Student: The target is subunit 2 of an archaeal lipoate-protein ligase A, or one domain of it: MICRASEKVAGGKLVRLELEHDGSRIVCAKITGDFFLHPEDALAEIENSLAGTDLRSPESAFSARISRITSSSSAEMVGFSPEILARLIVRAIASCGAGERT

The starting design is an 81-residue minibinder: SERETARRWFERQLDSARFLYGVEPEEVPEGLVEEMFEALLARIEAFARENRGASPVELHEEGKRVFARMFEEWLERRRRQ

Modelled complex:
């Protein structure tokens, strides 16, 4: 199942999420858009950390996971945040009817 | 590597532009994608040399300007065809 959401953040930048799940867990996530995030490798680390997580995790759990990575990478972000990404994840899951199978 | 990192950044710009303009991936010629990436790299390297001390944000914004110009030029050529 592929779920999608997008949002414009500060400065008119676009953040797009594509999330594949198996009804229970995130299989893979792709976070893309023209937003500023430095270093660039932090984005891949965020994406990799989401794989295998419980699809029904609370927003705060997604946010905490992302924050741990942005802190350890000393990531600089302008106009968006781990909280915005976590909200986008939850919105994407909700938009495609999470738990719908077969 | 710096080149692989730049490639991932470039692909984010391309994805964003395709989404905003409703362009499917197969509509952008493979050779053009490579040409745009190489041109972007050359311009960013030149900008960094000319602007020592440029911040990551400044490099990002210059890269976006260069990318946008190239992508818009391609859209115009495509419209002509």
């Amino acid at each position: 199942m592929i779920c999608r959401a997008s949002e414009k953040v500060a400065g008119g930048k676009l953040v797009r999420l594509e999330l594949e799940h198996d009804g229970s867990r995130i299989v893979c996530a792709k976070i893309t858009g023209d937003f500023f995030l430095h270093p660039e490798d932090a984005l891949a680390e965020i994406e990799n950390s989401l794989a295998g997580t419980d699809l029904r995790s609370p927003e705060s759990a997604f946010s905490a996971r992302i924050s741990r990575i942005t802190s350890s990478s000393s990531a600089e972000m302008v106009g968006f945040s781990p909280e915005i990404l976590a909200r986008l994840i939850v919105r994407a899951i909700a938009s495609c009817g999470a738990g719908e199978r077969t | 590597s710096e080149r692989e990192t730049a490639r991932r950044w470039f692909e984010r710009q391309l994805d964003s532009a395709r989404f905003l303009y409703g362009v499917e991936p197969e509509e952008v010629p493979e050779g053009l994608v490579e040409e745009m990436f190489e041109a972007l790299l050359a311009r960013i390297e030149a900008f960094a040399r000319e602007n020592r001390g440029a911040s990551p944000v400044e490099l990002h914004e210059e890269g976006k300007r260069v990318f946008a110009r190239m992508f818009e030029e391609w859209l115009e050529r495509r419209r002509r065809q």

How does it sit?

Tutor: All structures and outcomes here are computed, not measured. The binder's first helix lies across target Leu14, Arg16 and Thr32 through Phe35, reaching Glu40 and Asp41. Its third helix meets target Lys13, Asp34, Phe36 and His38.

Student: What happens with the binder changes S16T, F19Y and V57L?

Tutor: Originally, Ser16 touches target Gly33 and Asp34, Phe19 target Leu14 and Arg16, and Val57 target Phe36. Computed binding goes up, making this candidate the parent sequence. Thr16 reaches target Leu14 and hydrogen-bonds to the Asp34 backbone, Tyr19 keeps the old ring's partners, and Leu57 adds target Val78, though binder Asp15 loses target Thr32. Fuller packing and the new hydrogen bond may explain the gain.

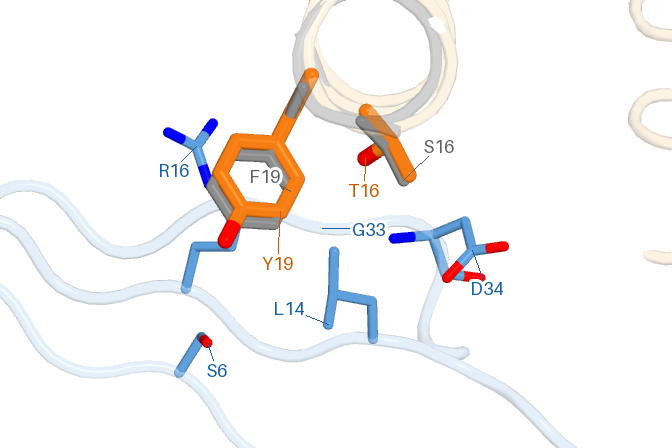
S16T and F19Y (old side chains gray, new orange) with target Leu14, Arg16 and Asp34 (blue). Only one of the repeated predictions is pictured each time, with dashes for its possible hydrogen bonds; the text counts only contacts that most of the models share.

Student: And R8K, L20Q and K64S?

Tutor: Arg8 forms a salt bridge with target Asp41, Leu20 touches target Leu14, and Lys64 pairs with target Asp34 but sits near Lys13. Predicted binding is stronger, so these changes join the parent sequence. Binder Lys8 keeps the bridge and adds target Glu40, while Gln20 and Ser64 only graze the target. Relieving repulsion from target Lys13 may outweigh the salt bridges lost at binder positions 61 and 64, but no change is isolated.

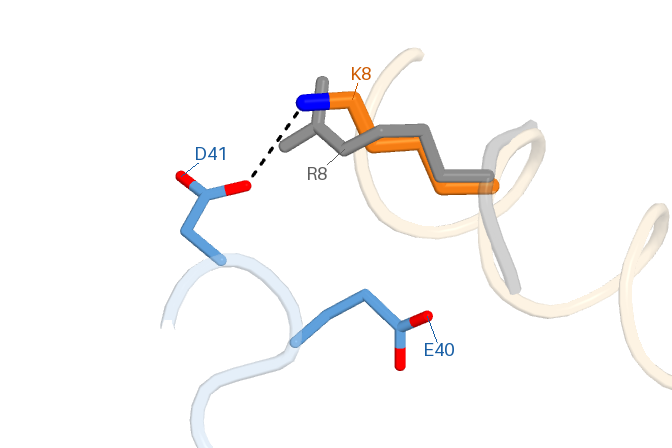
R8K with target Glu40 and Asp41.

Student: What about K8G, L57E and H60M?

Tutor: Lys8 pairs with target Asp41, Leu57 covers target Phe36 and Val78, and His60 touches target Phe36 and hydrogen-bonds to the Asp34 backbone. Computed binding goes down sharply, with no reliable pose. Plausibly, glycine loosens the helix, glutamate suits the nonpolar patch poorly, and methionine forfeits the hydrogen bond.

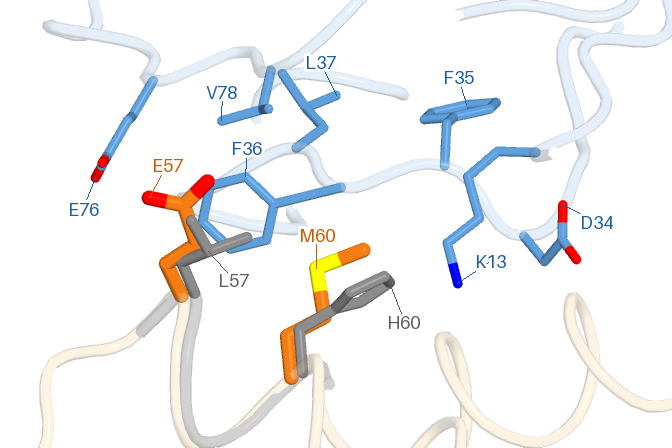
H60M and L57E, overlaid on the parent pose, with target Asp34, Phe36 and Val78.

Student: How do R12K, Q20I and L57V fare?

Tutor: Arg12 hydrogen-bonds to the backbone of target Gly33 and Phe35 and bridges to Glu40. Gln20 skims target Lys8 and Leu14, and Leu57 meets target Phe36 and Val78. This candidate greatly underperforms in silico and cannot be placed with confidence. Lysine keeps the charge but probably cannot span all the partners of arginine's broad guanidinium group.

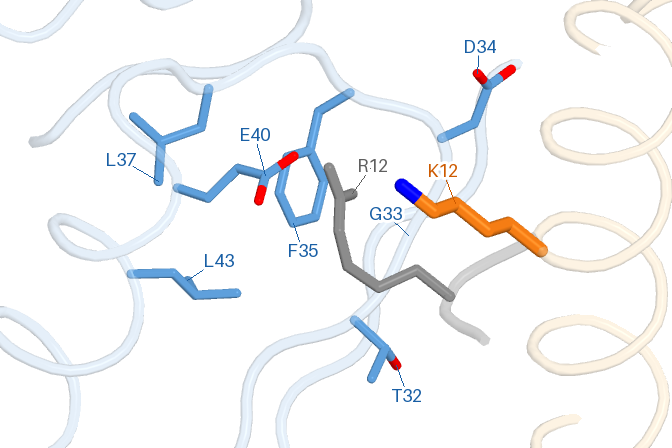
R12K with target Gly33, Phe35 and Glu40.

Student: And R12L, D15Y and E61Q?

Tutor: Arg12 holds the target backbone and Glu40, Asp15 pairs with target Arg16, and Glu61 brushes target Lys13. Predicted binding is far weaker. The new contacts are uncertain, but neither leucine nor tyrosine could preserve the salt bridges.

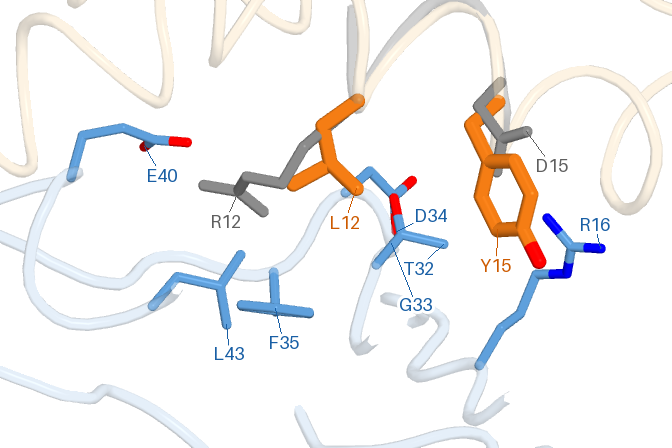
R12L and D15Y, overlaid on the parent pose, with target Arg16 and Glu40.

Student: What do R12A, Y19F and P56L do?

Tutor: Arg12 bonds to the target backbone, Tyr19 rests against target Leu14 and Arg16, and Pro56 against target Phe36 and His38. The combination is predicted to be very harmful and yields no dependable pose. Phe19 is tolerated in the starting design, so suspicion falls on the other changes.

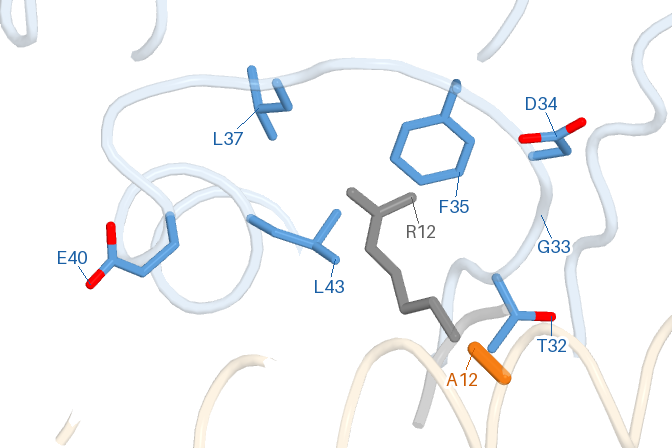
R12A with target Gly33, Phe35 and Glu40.

Student: What about R12K, L57A and H60I?

Tutor: Arg12 and His60 hydrogen-bond along target Gly33 through Phe35, and Leu57 covers target Phe36 and Val78. The candidate is far inferior by the score, its placement unresolved. It probably loses backbone bonds along with leucine's nonpolar bulk.

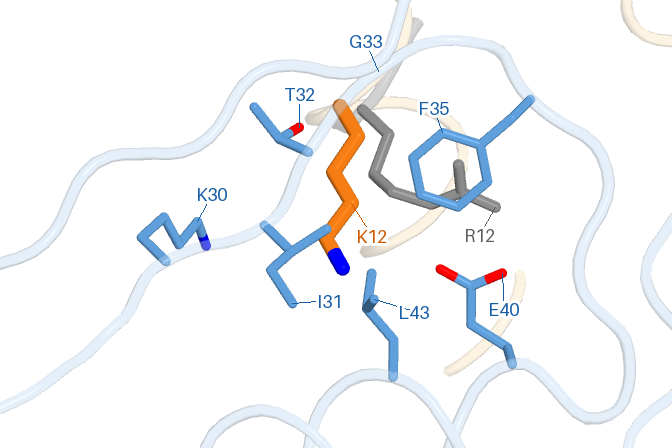
R12K, overlaid on the parent pose, with target Gly33, Phe35 and Glu40.

Student: And T5H, R12I and Q20K?

Tutor: Thr5 and Arg12 both meet target Glu40, while Gln20 skims target Lys8 and Leu14. Computed binding goes down steeply, and no clear pose emerges. Isoleucine lacks arginine's polar tip, and binder Lys20 might repel target Lys8.

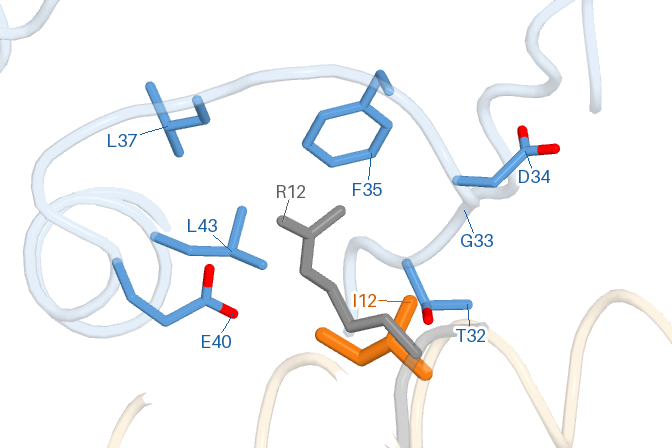
R12I, overlaid on the parent pose, with target Phe35 and Glu40.

Student: How about T16K, Y19E and H60A?

Tutor: Thr16 and His60 bond to the backbone of target Asp34, and Tyr19 covers target Leu14 and Arg16. Predicted binding is much weaker, without a trustworthy pose. The new charges look complementary to target Asp34 and Arg16, yet apparently cannot replace the lost packing and hydrogen bonds.

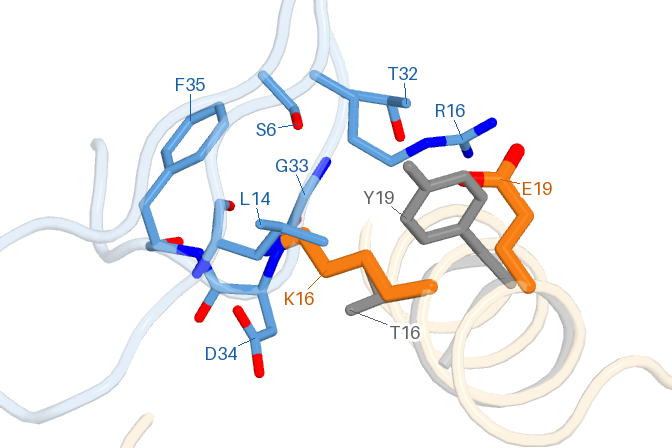
T16K and Y19E, overlaid on the parent pose, with target Leu14, Arg16 and Asp34.

Student: And D15L, Y19L and L57T?

Tutor: Asp15 and Tyr19 share target Arg16, and Leu57 meets target Phe36 and Val78. In silico this underperforms badly, leaving the contacts unknown. Losing a salt bridge, a flat ring and some nonpolar bulk could each contribute.

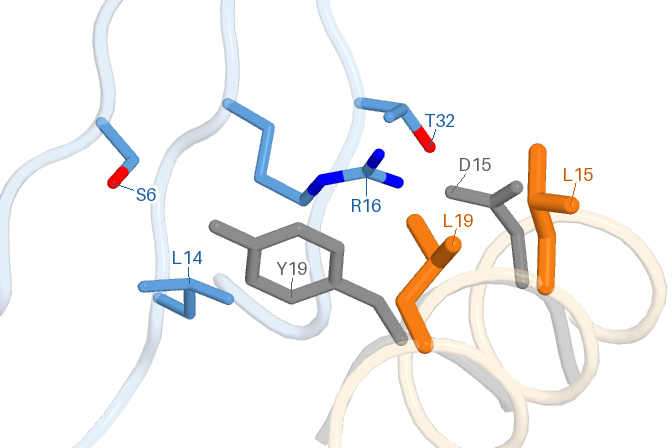
Y19L and D15L, overlaid on the parent pose, with target Leu14 and Arg16.

Student: What follows from R12I, Q13E and S64K?

Tutor: Arg12 holds the target backbone, Gln13 touches target Asp34, and Ser64 grazes target Lys13. Together the changes are predicted to be severely harmful, with no convincing pose. Besides removing arginine, they may set like charges against target Asp34 and Lys13.

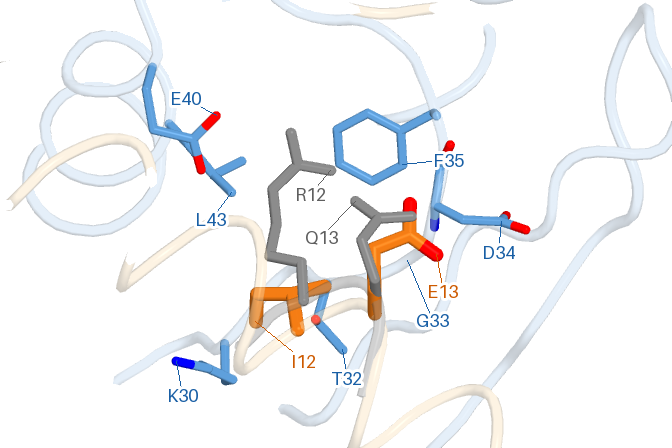
R12I and Q13E, overlaid on the parent pose, with target Asp34 and Glu40.

Student: And R12I, L57Y and S64H?

Tutor: Arg12 bridges to target Glu40, Leu57 covers target Phe36 and Val78, and Ser64 hardly reaches target Lys13. By the score this is greatly inferior, and its position is uncertain. Losing arginine's bonds is the likeliest cause, though the new rings may also fit poorly.

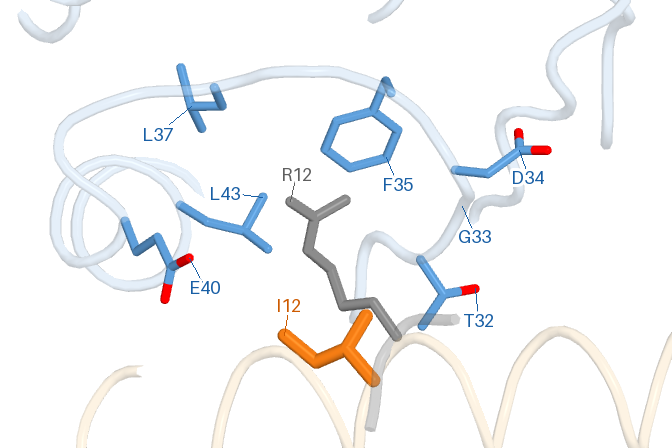
R12I with target Gly33, Phe35 and Glu40.

Student: What about Y19Q, P56E and S64D?

Tutor: Tyr19 lies against target Leu14 and Arg16, Pro56 against target Phe36 and His38, and Ser64 near target Lys13. Computed binding goes far down, with no reliable placement. Polar replacements probably weaken both packing sites, and Asp64 may repel target Asp34.

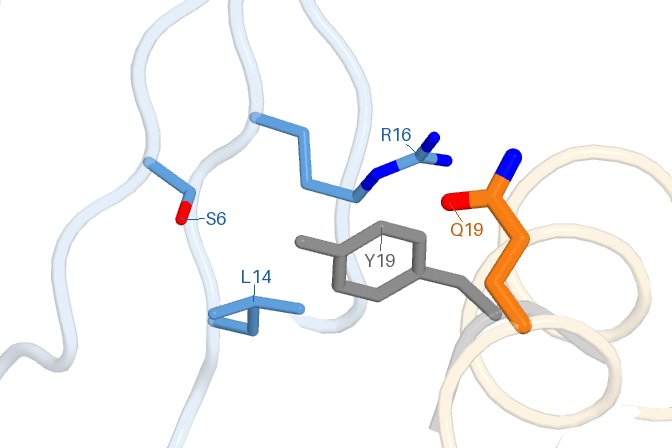
Y19Q, overlaid on the parent pose, with target Ser6, Leu14 and Arg16.

Student: How do Q13M, P56V and S64R fare?

Tutor: Gln13 touches target Asp34, Pro56 target Phe36 and His38, and Ser64, faintly, target Lys13. Predicted binding is weaker. Met13 and Val56 keep those partners, Arg64 gains a salt bridge and backbone hydrogen bond with target Asp34, and binder Glu61 pairs with target Lys13 again. However, Arg64 also brings positive charge beside that lysine, which may offset the gains. The contacts alone do not settle it.

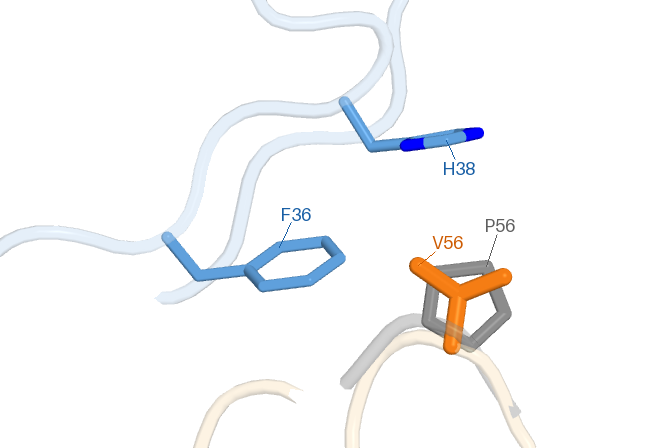
P56V with target Phe36 and His38.

Student: And K8H, P56R and L57F?

Tutor: Lys8 meets target Glu40 and Asp41, while Pro56 and Leu57 cover target Phe36, His38 and Val78. The set is predicted to be harmless, with about the same result, so the parent sequence stays. His8 trades the salt bridge for a hydrogen bond to target Glu40. Arg56 and Phe57 preserve the packing, with Arg56 also hydrogen-bonding to target His38. Binder Arg12 gains target Leu43, and binder Glu61 bridges to target Lys13. Gains and losses seem to balance.

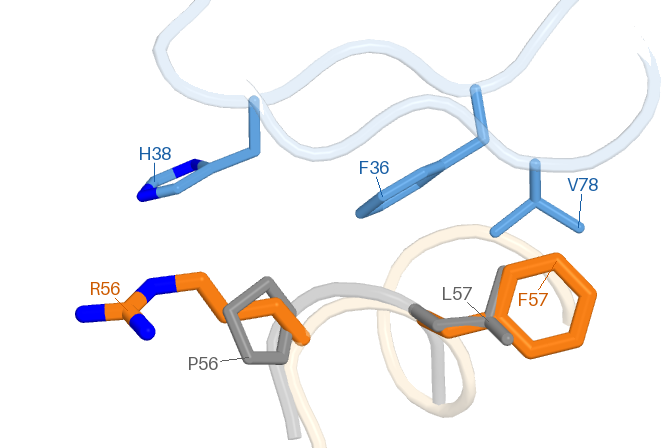
P56R and L57F with target Phe36, His38 and Val78.

Student: What about R12K, L57R and E61Q?

Tutor: Arg12 holds the target backbone and Glu40, Leu57 covers target Phe36 and Val78, and Glu61 brushes target Lys13. This candidate underperforms heavily in silico and has no dependable pose. Lysine again seems a poor substitute, and Arg57 may bring charge onto a nonpolar patch.

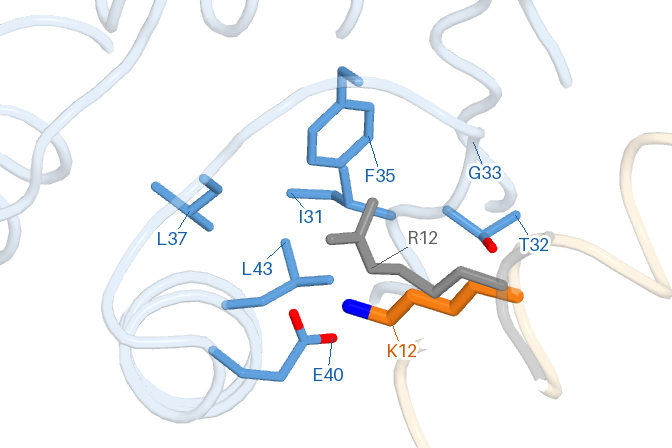
R12K, overlaid on the parent pose, with target Gly33, Phe35 and Glu40.

Student: Which design is best overall?

Tutor: The predictions favor the confidently placed candidate carrying R8K, S16T, F19Y, L20Q, V57L and K64S: SERETARKWFERQLDTARYQYGVEPEEVPEGLVEEMFEALLARIEAFARENRGASPLELHEEGSRVFARMFEEWLERRRRQ

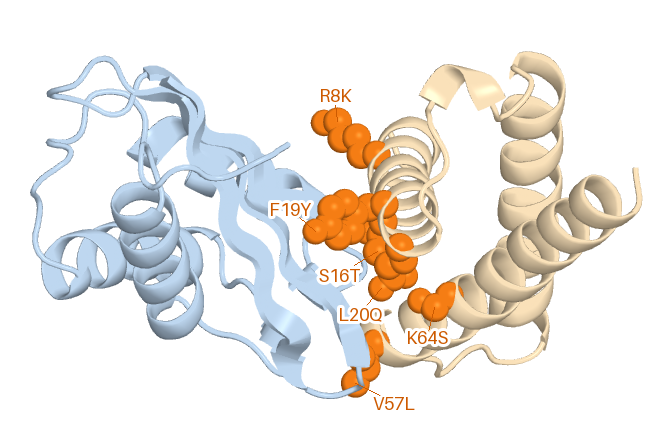
The final complex, target pale blue and binder pale orange, with changed side chains as orange spheres.

Student: So what does this target want from a binder?

Tutor: The changes come in groups, so individual roles are inferred. The predictions favor hydrogen bonds to the backbone of target Gly33 through Phe35, supplied by binder Arg12, Thr16 and His60. Arg12, which also pairs with target Glu40, has the strongest case: every candidate replacing it, even with lysine, has far weaker predicted binding.

Around that core, they favor an aromatic ring at binder position 19 over target Leu14 and Arg16, an acid at 15 facing that arginine, and leucine or phenylalanine at 57 against target Phe36 and Val78. Binder positions 8 and 56 look more flexible, accepting lysine or histidine near target Glu40, and proline or arginine near target His38. A small, neutral residue is favored at binder position 64. Avoid charge at 57 or 64, and avoid trading close packing or backbone hydrogen bonds for charges that merely look complementary.